# Nanobody variants against an AlpA family phage regulatory protein

The target was an AlpA family phage regulatory protein from Enterobacteriaceae.

Target sequence: MMNNSQRFLRLHQVKEKTGFKKSWIYQQMRLKKFPAAIRIGSTHVAWLESDIEEWIKQQVSNSSLPEKSRAAVHDRKKYRRAK

Starting nanobody, numbered sequentially along the chain: EVQLVESGGGLVQPGGSLTLSCAASGFTIEDYLLAWYRQAPGKKRELVAYILSPLLIRYMKSVKGRFTISRDNAKNSVYLQMNSLRAEDTAVYYCAAIEPPSPRAYWGQGTLVTVSS

Computed backbone of the complex, before any changes:
Amino acid sequence: MMNNSQRFLRLHQVKEKTGFKKSWIYQQMRLKKFPAAIRIGSTHVAWLESDIEEWIKQQVSNSSLPEKSRAAVHDRKKYRRAK
Amino acid sequence: EVQLVESGGGLVQPGGSLTLSCAASGFTIEDYLLAWYRQAPGKKRELVAYILSPLLIRYMKSVKGRFTISRDNAKNSVYLQMNSLRAEDTAVYYCAAIEPPSPRAYWGQGTLVTVSS
């Protein structure tokens, strides 16, 4: 039985819950593509568990649109290379 | 080449059970958000369940308590145990592997589940 609506997670718990590495998490936070941490006291940061879970839900929802996914990698119109 | 292959679909009576399997090749599922979707005839594809870790598993409301998603990283596979099946569960079921934070996803070809008397 999980009670997750009010929980704060420290970095190691975020890593365990998501499987993501520290460097990935912080890189995505800088790009505003991962939930921001909040400060707890003067020296520690934490994440709301509900923010992490909502973020994951959004990843799943965004990926329900096949035309935006990489599932169409053989579509010639989709081939764009960085210049 | 990356590939997801679903299996385990079939015809089952209401109240019955099925286990769907999805085997991945060409990549390791460990770092992926894994999901099952379904699409009934004439309807849009809908999310059924997803799993990222043992601490992050979610179900759509209509299947909660009846369906169980799991993963076996050693077999590079994800499963959907479906119990107490109803006619409205009839659909093609798709396995997906999602690479966060992008909307990039790999999809299987689907396996048909038919729940009918």

The structures and binding outcomes described here were all computed, not measured.

Step 1. The binder edit S53T, in CDR2, improved the modelled interface and became the baseline. The starting design could not be placed reliably on the target, whereas T53 hydrogen-bonded to the backbone of target K17 and lay against K17 and T18. Threonine keeps serine's hydroxyl and adds a methyl group, which may have given a snugger fit.

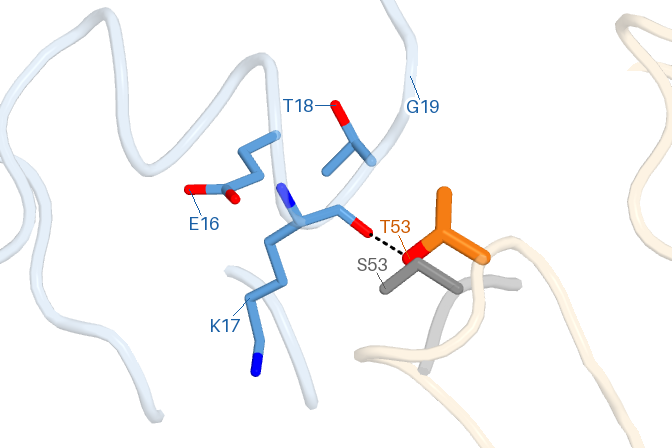
S53T beside target E16, K17, T18 and G19, with the old side chain in gray, the new one in orange and target residues in blue. These views use one predicted model apiece and draw its polar contacts as dashes; the text follows the consensus of the predictions, so the two can differ.

Step 2. L56R, in CDR2, was predicted to diminish binding sharply and was dropped. The leucine had rested against target K17 and I56, and with arginine no dependable binding mode emerged. A positive charge so near target K17 may have been repelled.

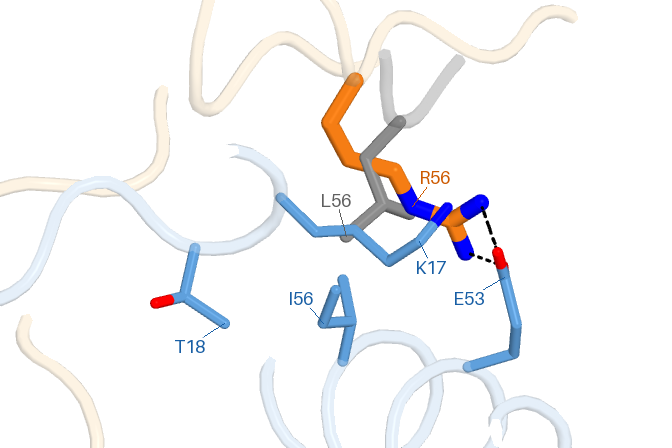
L56R with target K17, T18, E53 and I56.

Step 3. With L52F in CDR2 and P101D in CDR3, the modelled interface deteriorated severely, and neither edit was kept. Binder L52 had contacted target T18, F20 and I56, and P101 had met target W24, Q28 and K33. The variant's placement was uncertain. Crowding by the phenyl ring or a charge against the tryptophan could have been responsible, but the edits were not tested separately.

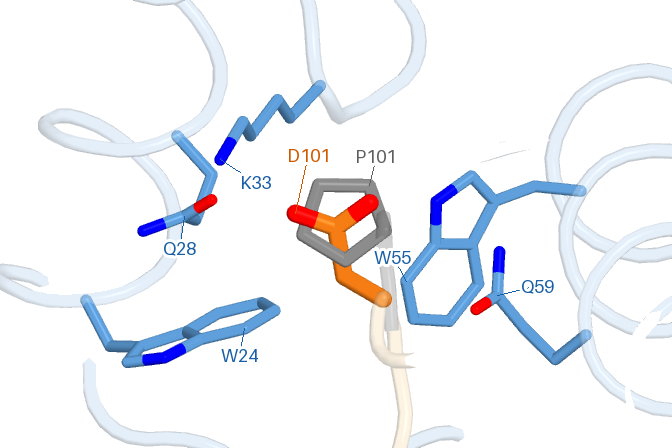
P101D with target W24, Q28, K33, W55 and Q59.

Step 4. The CDR3 edit I98N diminished predicted binding, leaving the baseline in place. Isoleucine had packed against target V60 and S63, while the asparagine variant had no well-defined position. A polar amide was probably a poor partner for the nonpolar valine.

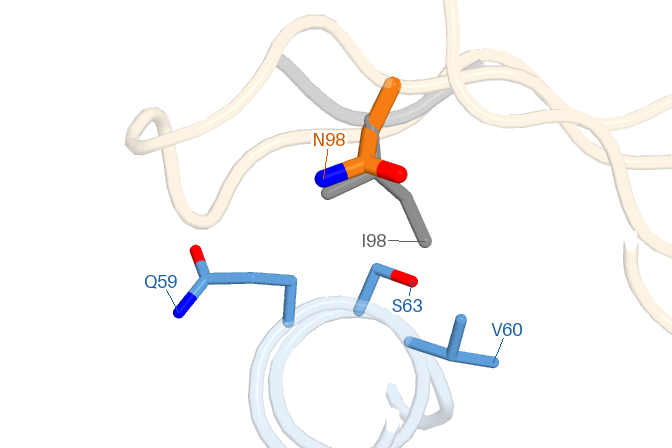
I98N with target Q59, V60 and S63.

Step 5. L56I left predicted binding about the same and was not adopted. Isoleucine touched target K17 and I56 just as leucine had, consistent with their similar size and nonpolar character.

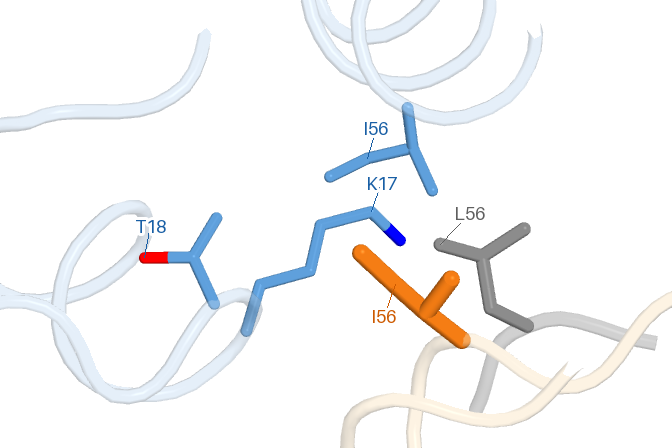
L56I with target K17, T18 and I56.

Step 6. P103S, in CDR3, was predicted to boost binding and joined the baseline. Proline had only grazed target S63. Serine hydrogen-bonded to both the backbone and side chain of target Q59 and sat against Q59 and N62. These polar contacts with the helix apparently outweighed the loss of packing between binder L33 and target Q59.

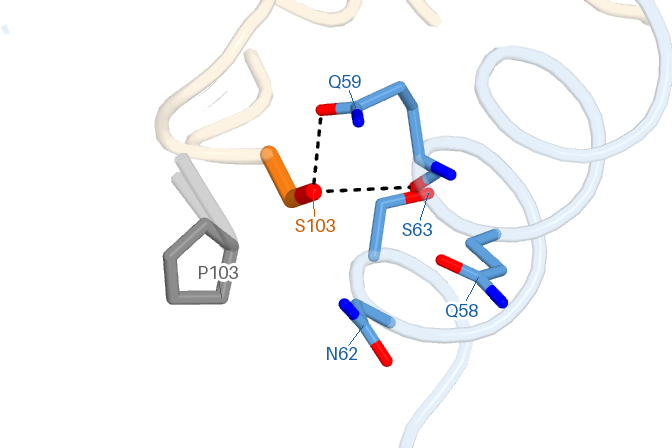
P103S with target Q58, Q59, N62 and S63.

Step 7. With D31G, in CDR1, the modelled interface improved, and the edit was carried forward. Both residues made only marginal contact with target F20, so the contacts did not explain the gain. Removing a charge or freeing the loop backbone may have helped.

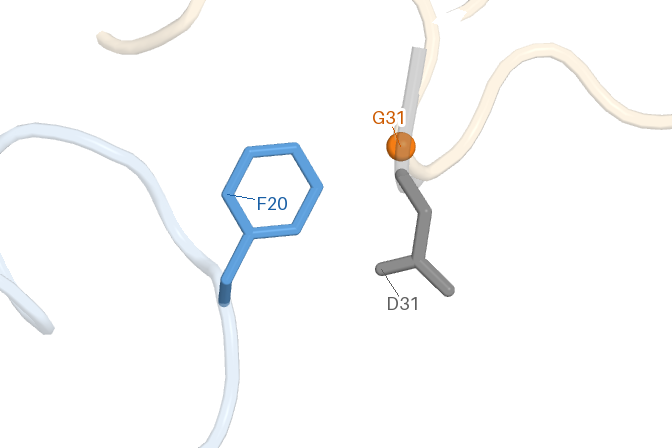
D31G with target F20.

Step 8. Together, R58Q in CDR2 and S103K in CDR3 made little difference to predicted binding, and the baseline stood. Glutamine gave up the arginine's salt bridge to target E53, but also removed a positive charge from beside target K17. In a shifted pose, lysine still touched target Q59 but hydrogen-bonded to the Q58 backbone instead. Losses and gains may have cancelled.

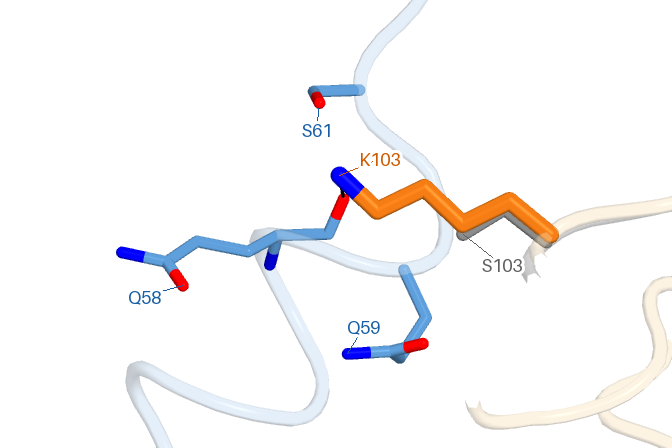
S103K with target Q58, Q59 and S61, the old binder superimposed on the new pose.

Step 9. A105E, in CDR3, caused the modelled interface to deteriorate and was discarded. Alanine had brushed target S63 and R70, and glutamate made fuller contact with S63. However, the binder moved, and target Q59 lost its packing with binder P100 and S103 and a hydrogen bond to S103. Renewed contact between binder L33 and Q59 seemingly did not compensate.

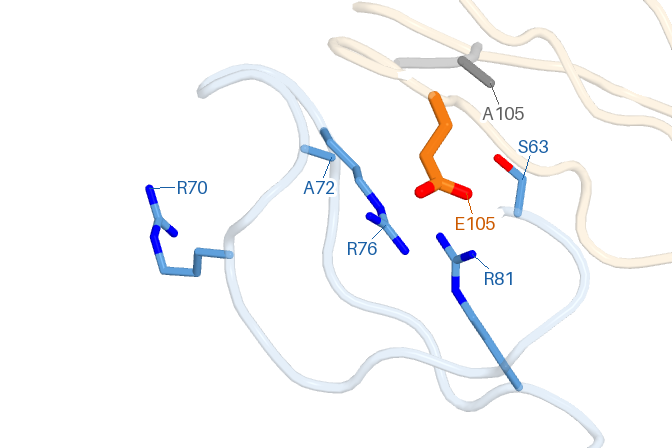
A105E with target S63, R70, A72, R76 and R81.

Step 10. After R104G, in CDR3, predicted binding was essentially unchanged, so arginine stayed. It had scarcely reached target H74, and glycine scarcely reached P66 and K68, suggesting a peripheral position. The pose shifted, trading some CDR3 contacts for others, including a hydrogen bond from binder R45 to the backbone of target S63.

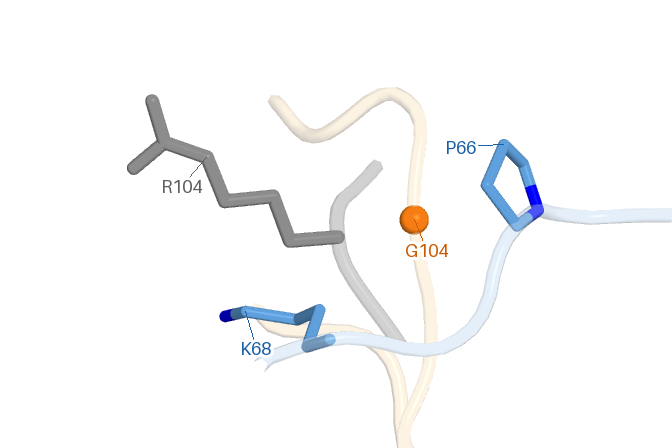
R104G with target P66 and K68, the old binder superimposed on the new pose.

Step 11. The paired reversions T53S and S103P greatly diminished predicted binding and were rejected. Serine kept the hydrogen bond to the target K17 backbone, but lost threonine's bond to the E16 backbone and its packing against K17 and T18. Proline gave up the contacts with target Q59 and N62, and the binder shifted. The result agreed with steps 1 and 6, although each edit's share was unresolved.

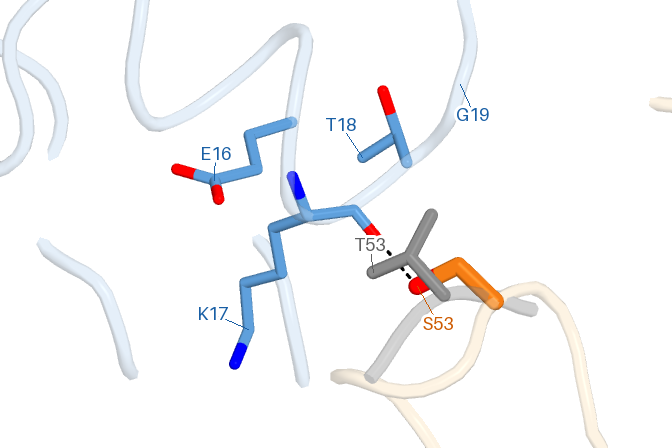
T53S with target E16, K17, T18 and G19.

Step 12. With I98H, the modelled interface deteriorated, and isoleucine was retained. It had lain against target Q59, V60 and S63, whereas histidine packed only against V60 and hydrogen-bonded to the Q59 backbone. As the pose changed, binder P100 and S103 lost contacts with target Q59. Taken with I98N, this suggested that an aliphatic side chain suited the site better than a polar one.

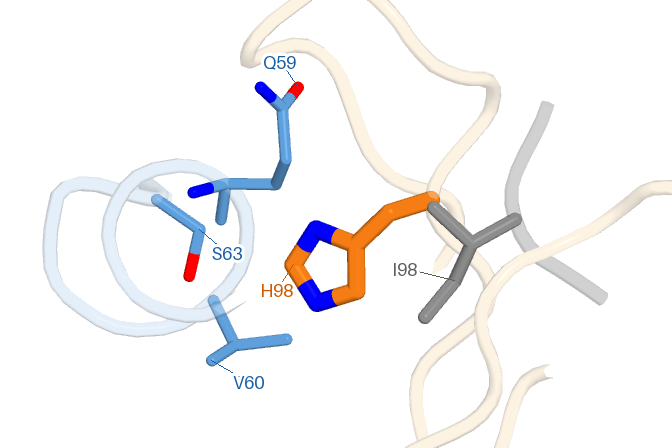
I98H with target Q59, V60 and S63.

Step 13. E99F, in CDR3, was predicted to diminish binding substantially and was set aside. Glutamate had hardly touched target Q59, and phenylalanine found no consistent partner, so direct contacts did not account for so large an effect. The binder shifted and its S103 stopped packing against target Q59, perhaps reflecting a change in loop shape.

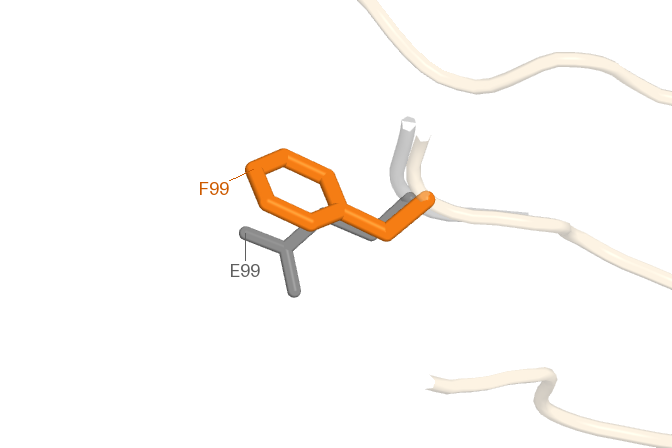
E99F, with no target residue near enough to be drawn.

Step 14. Combining L33I in CDR1 with L56Y in CDR2 improved the modelled interface, and both entered the baseline. Binder I33 kept the contacts with target I56 and V60 and added Q59. Tyrosine stayed against target I56 but exchanged K17 for E53. In the adjusted pose, binder R45 hydrogen-bonded to the target P66 backbone and binder R58 no longer sat near the like charge of target K17, although binder Y50 and L52 each lost a contact. Neither edit could be credited alone.

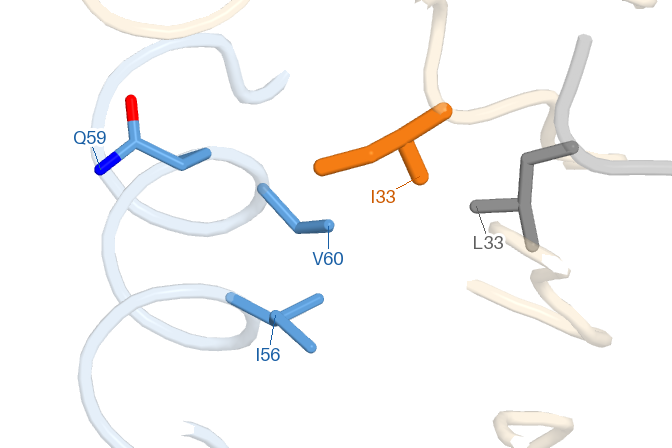
L33I with target I56, Q59 and V60.

Step 15. The CDR2 edits Y50P and T53N made the modelled interface deteriorate sharply and were not kept. Binder Y50 had contacted target V60, and T53 had engaged target E16 to T18. The variant could not be positioned with confidence. Proline may have distorted the strand, or asparagine may have fitted poorly in threonine's place.

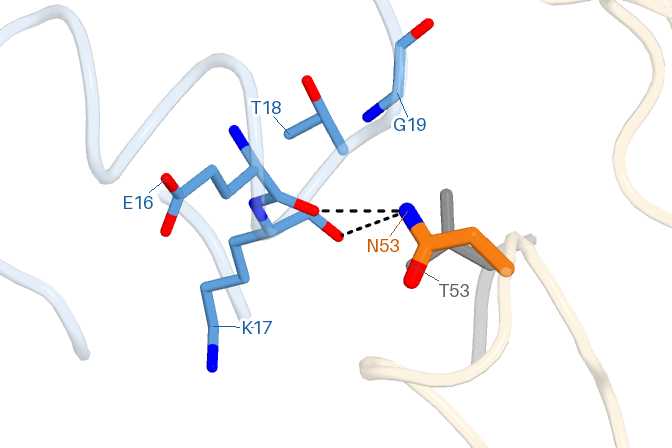
T53N with target E16, K17, T18 and G19.

Step 16. Y56D left predicted binding roughly level, and tyrosine remained. Where the ring had met target E53 and I56, aspartate touched K17 and I56 and formed a salt bridge with K17. That gain was possibly offset by the nearby negative charge of target E53 and by a shift that cost hydrogen bonds to the target E16 and P66 backbones.

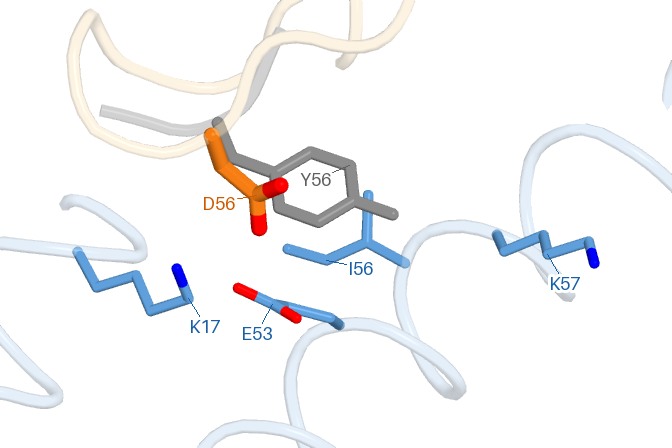
Y56D with target K17, E53, I56 and K57.

Step 17. P100K, in CDR3, strongly diminished predicted binding and was dropped. Proline had nestled against target F20, W55 and Q59, while lysine reached F20, W24 and W55. The binder moved, gaining some contacts but losing hydrogen bonds to target K17 and P66. A compact, rigid ring probably suited this aromatic patch better than a long, charged chain.

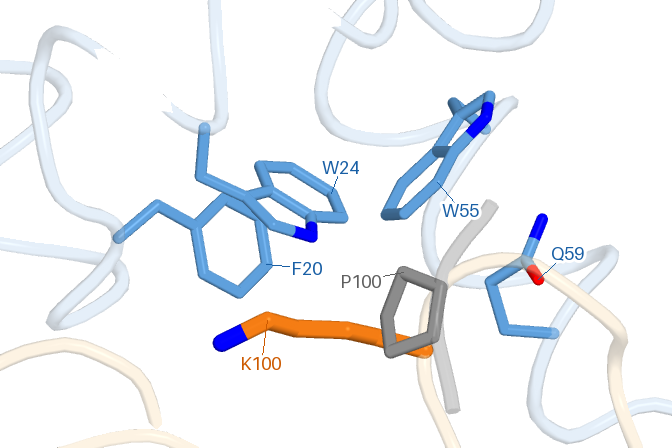
P100K with target F20, W24, W55 and Q59.

The best design was the baseline from step 14, carrying D31G, L33I, S53T, L56Y and P103S. Its interface was modelled with confidence, and its predicted binding was far better than that of the start.

Final nanobody: EVQLVESGGGLVQPGGSLTLSCAASGFTIEGYILAWYRQAPGKKRELVAYILTPLYIRYMKSVKGRFTISRDNAKNSVYLQMNSLRAEDTAVYYCAAIEPPSSRAYWGQGTLVTVSS

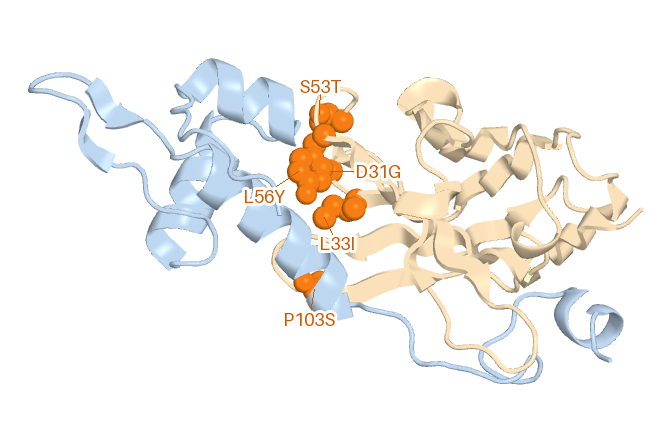
The whole final complex, with the target in pale blue, the binder in pale orange and side chains that differ from the start as orange spheres.

Overall, the predictions favored a binder that covered target I56 and V60 with hydrophobic side chains, supplied by I33, L47, Y50, L52, Y56 and I98. Binder P100 and P101 fitted against the target aromatics F20, W24 and W55. Small hydroxyl residues suited two polar sites, with binder T53 at the target E16 and K17 backbone and binder S103 at target Q59. Binder R58 paired with target E53, though it could be replaced alongside S103K at little cost. Framework residues Y37, R45 and W107 surrounded target L65, and binder Q109 hydrogen-bonded to target K78.

On the binder, the predictions also favored glycine over aspartate at 31 and accepted aliphatic, aromatic or acidic residues at 56. They disfavored arginine at 56, serine at 53, asparagine or histidine at 98, phenylalanine at 99, lysine at 100, proline at 103 and glutamate at 105, along with the pairs L52F with P101D and Y50P with T53N.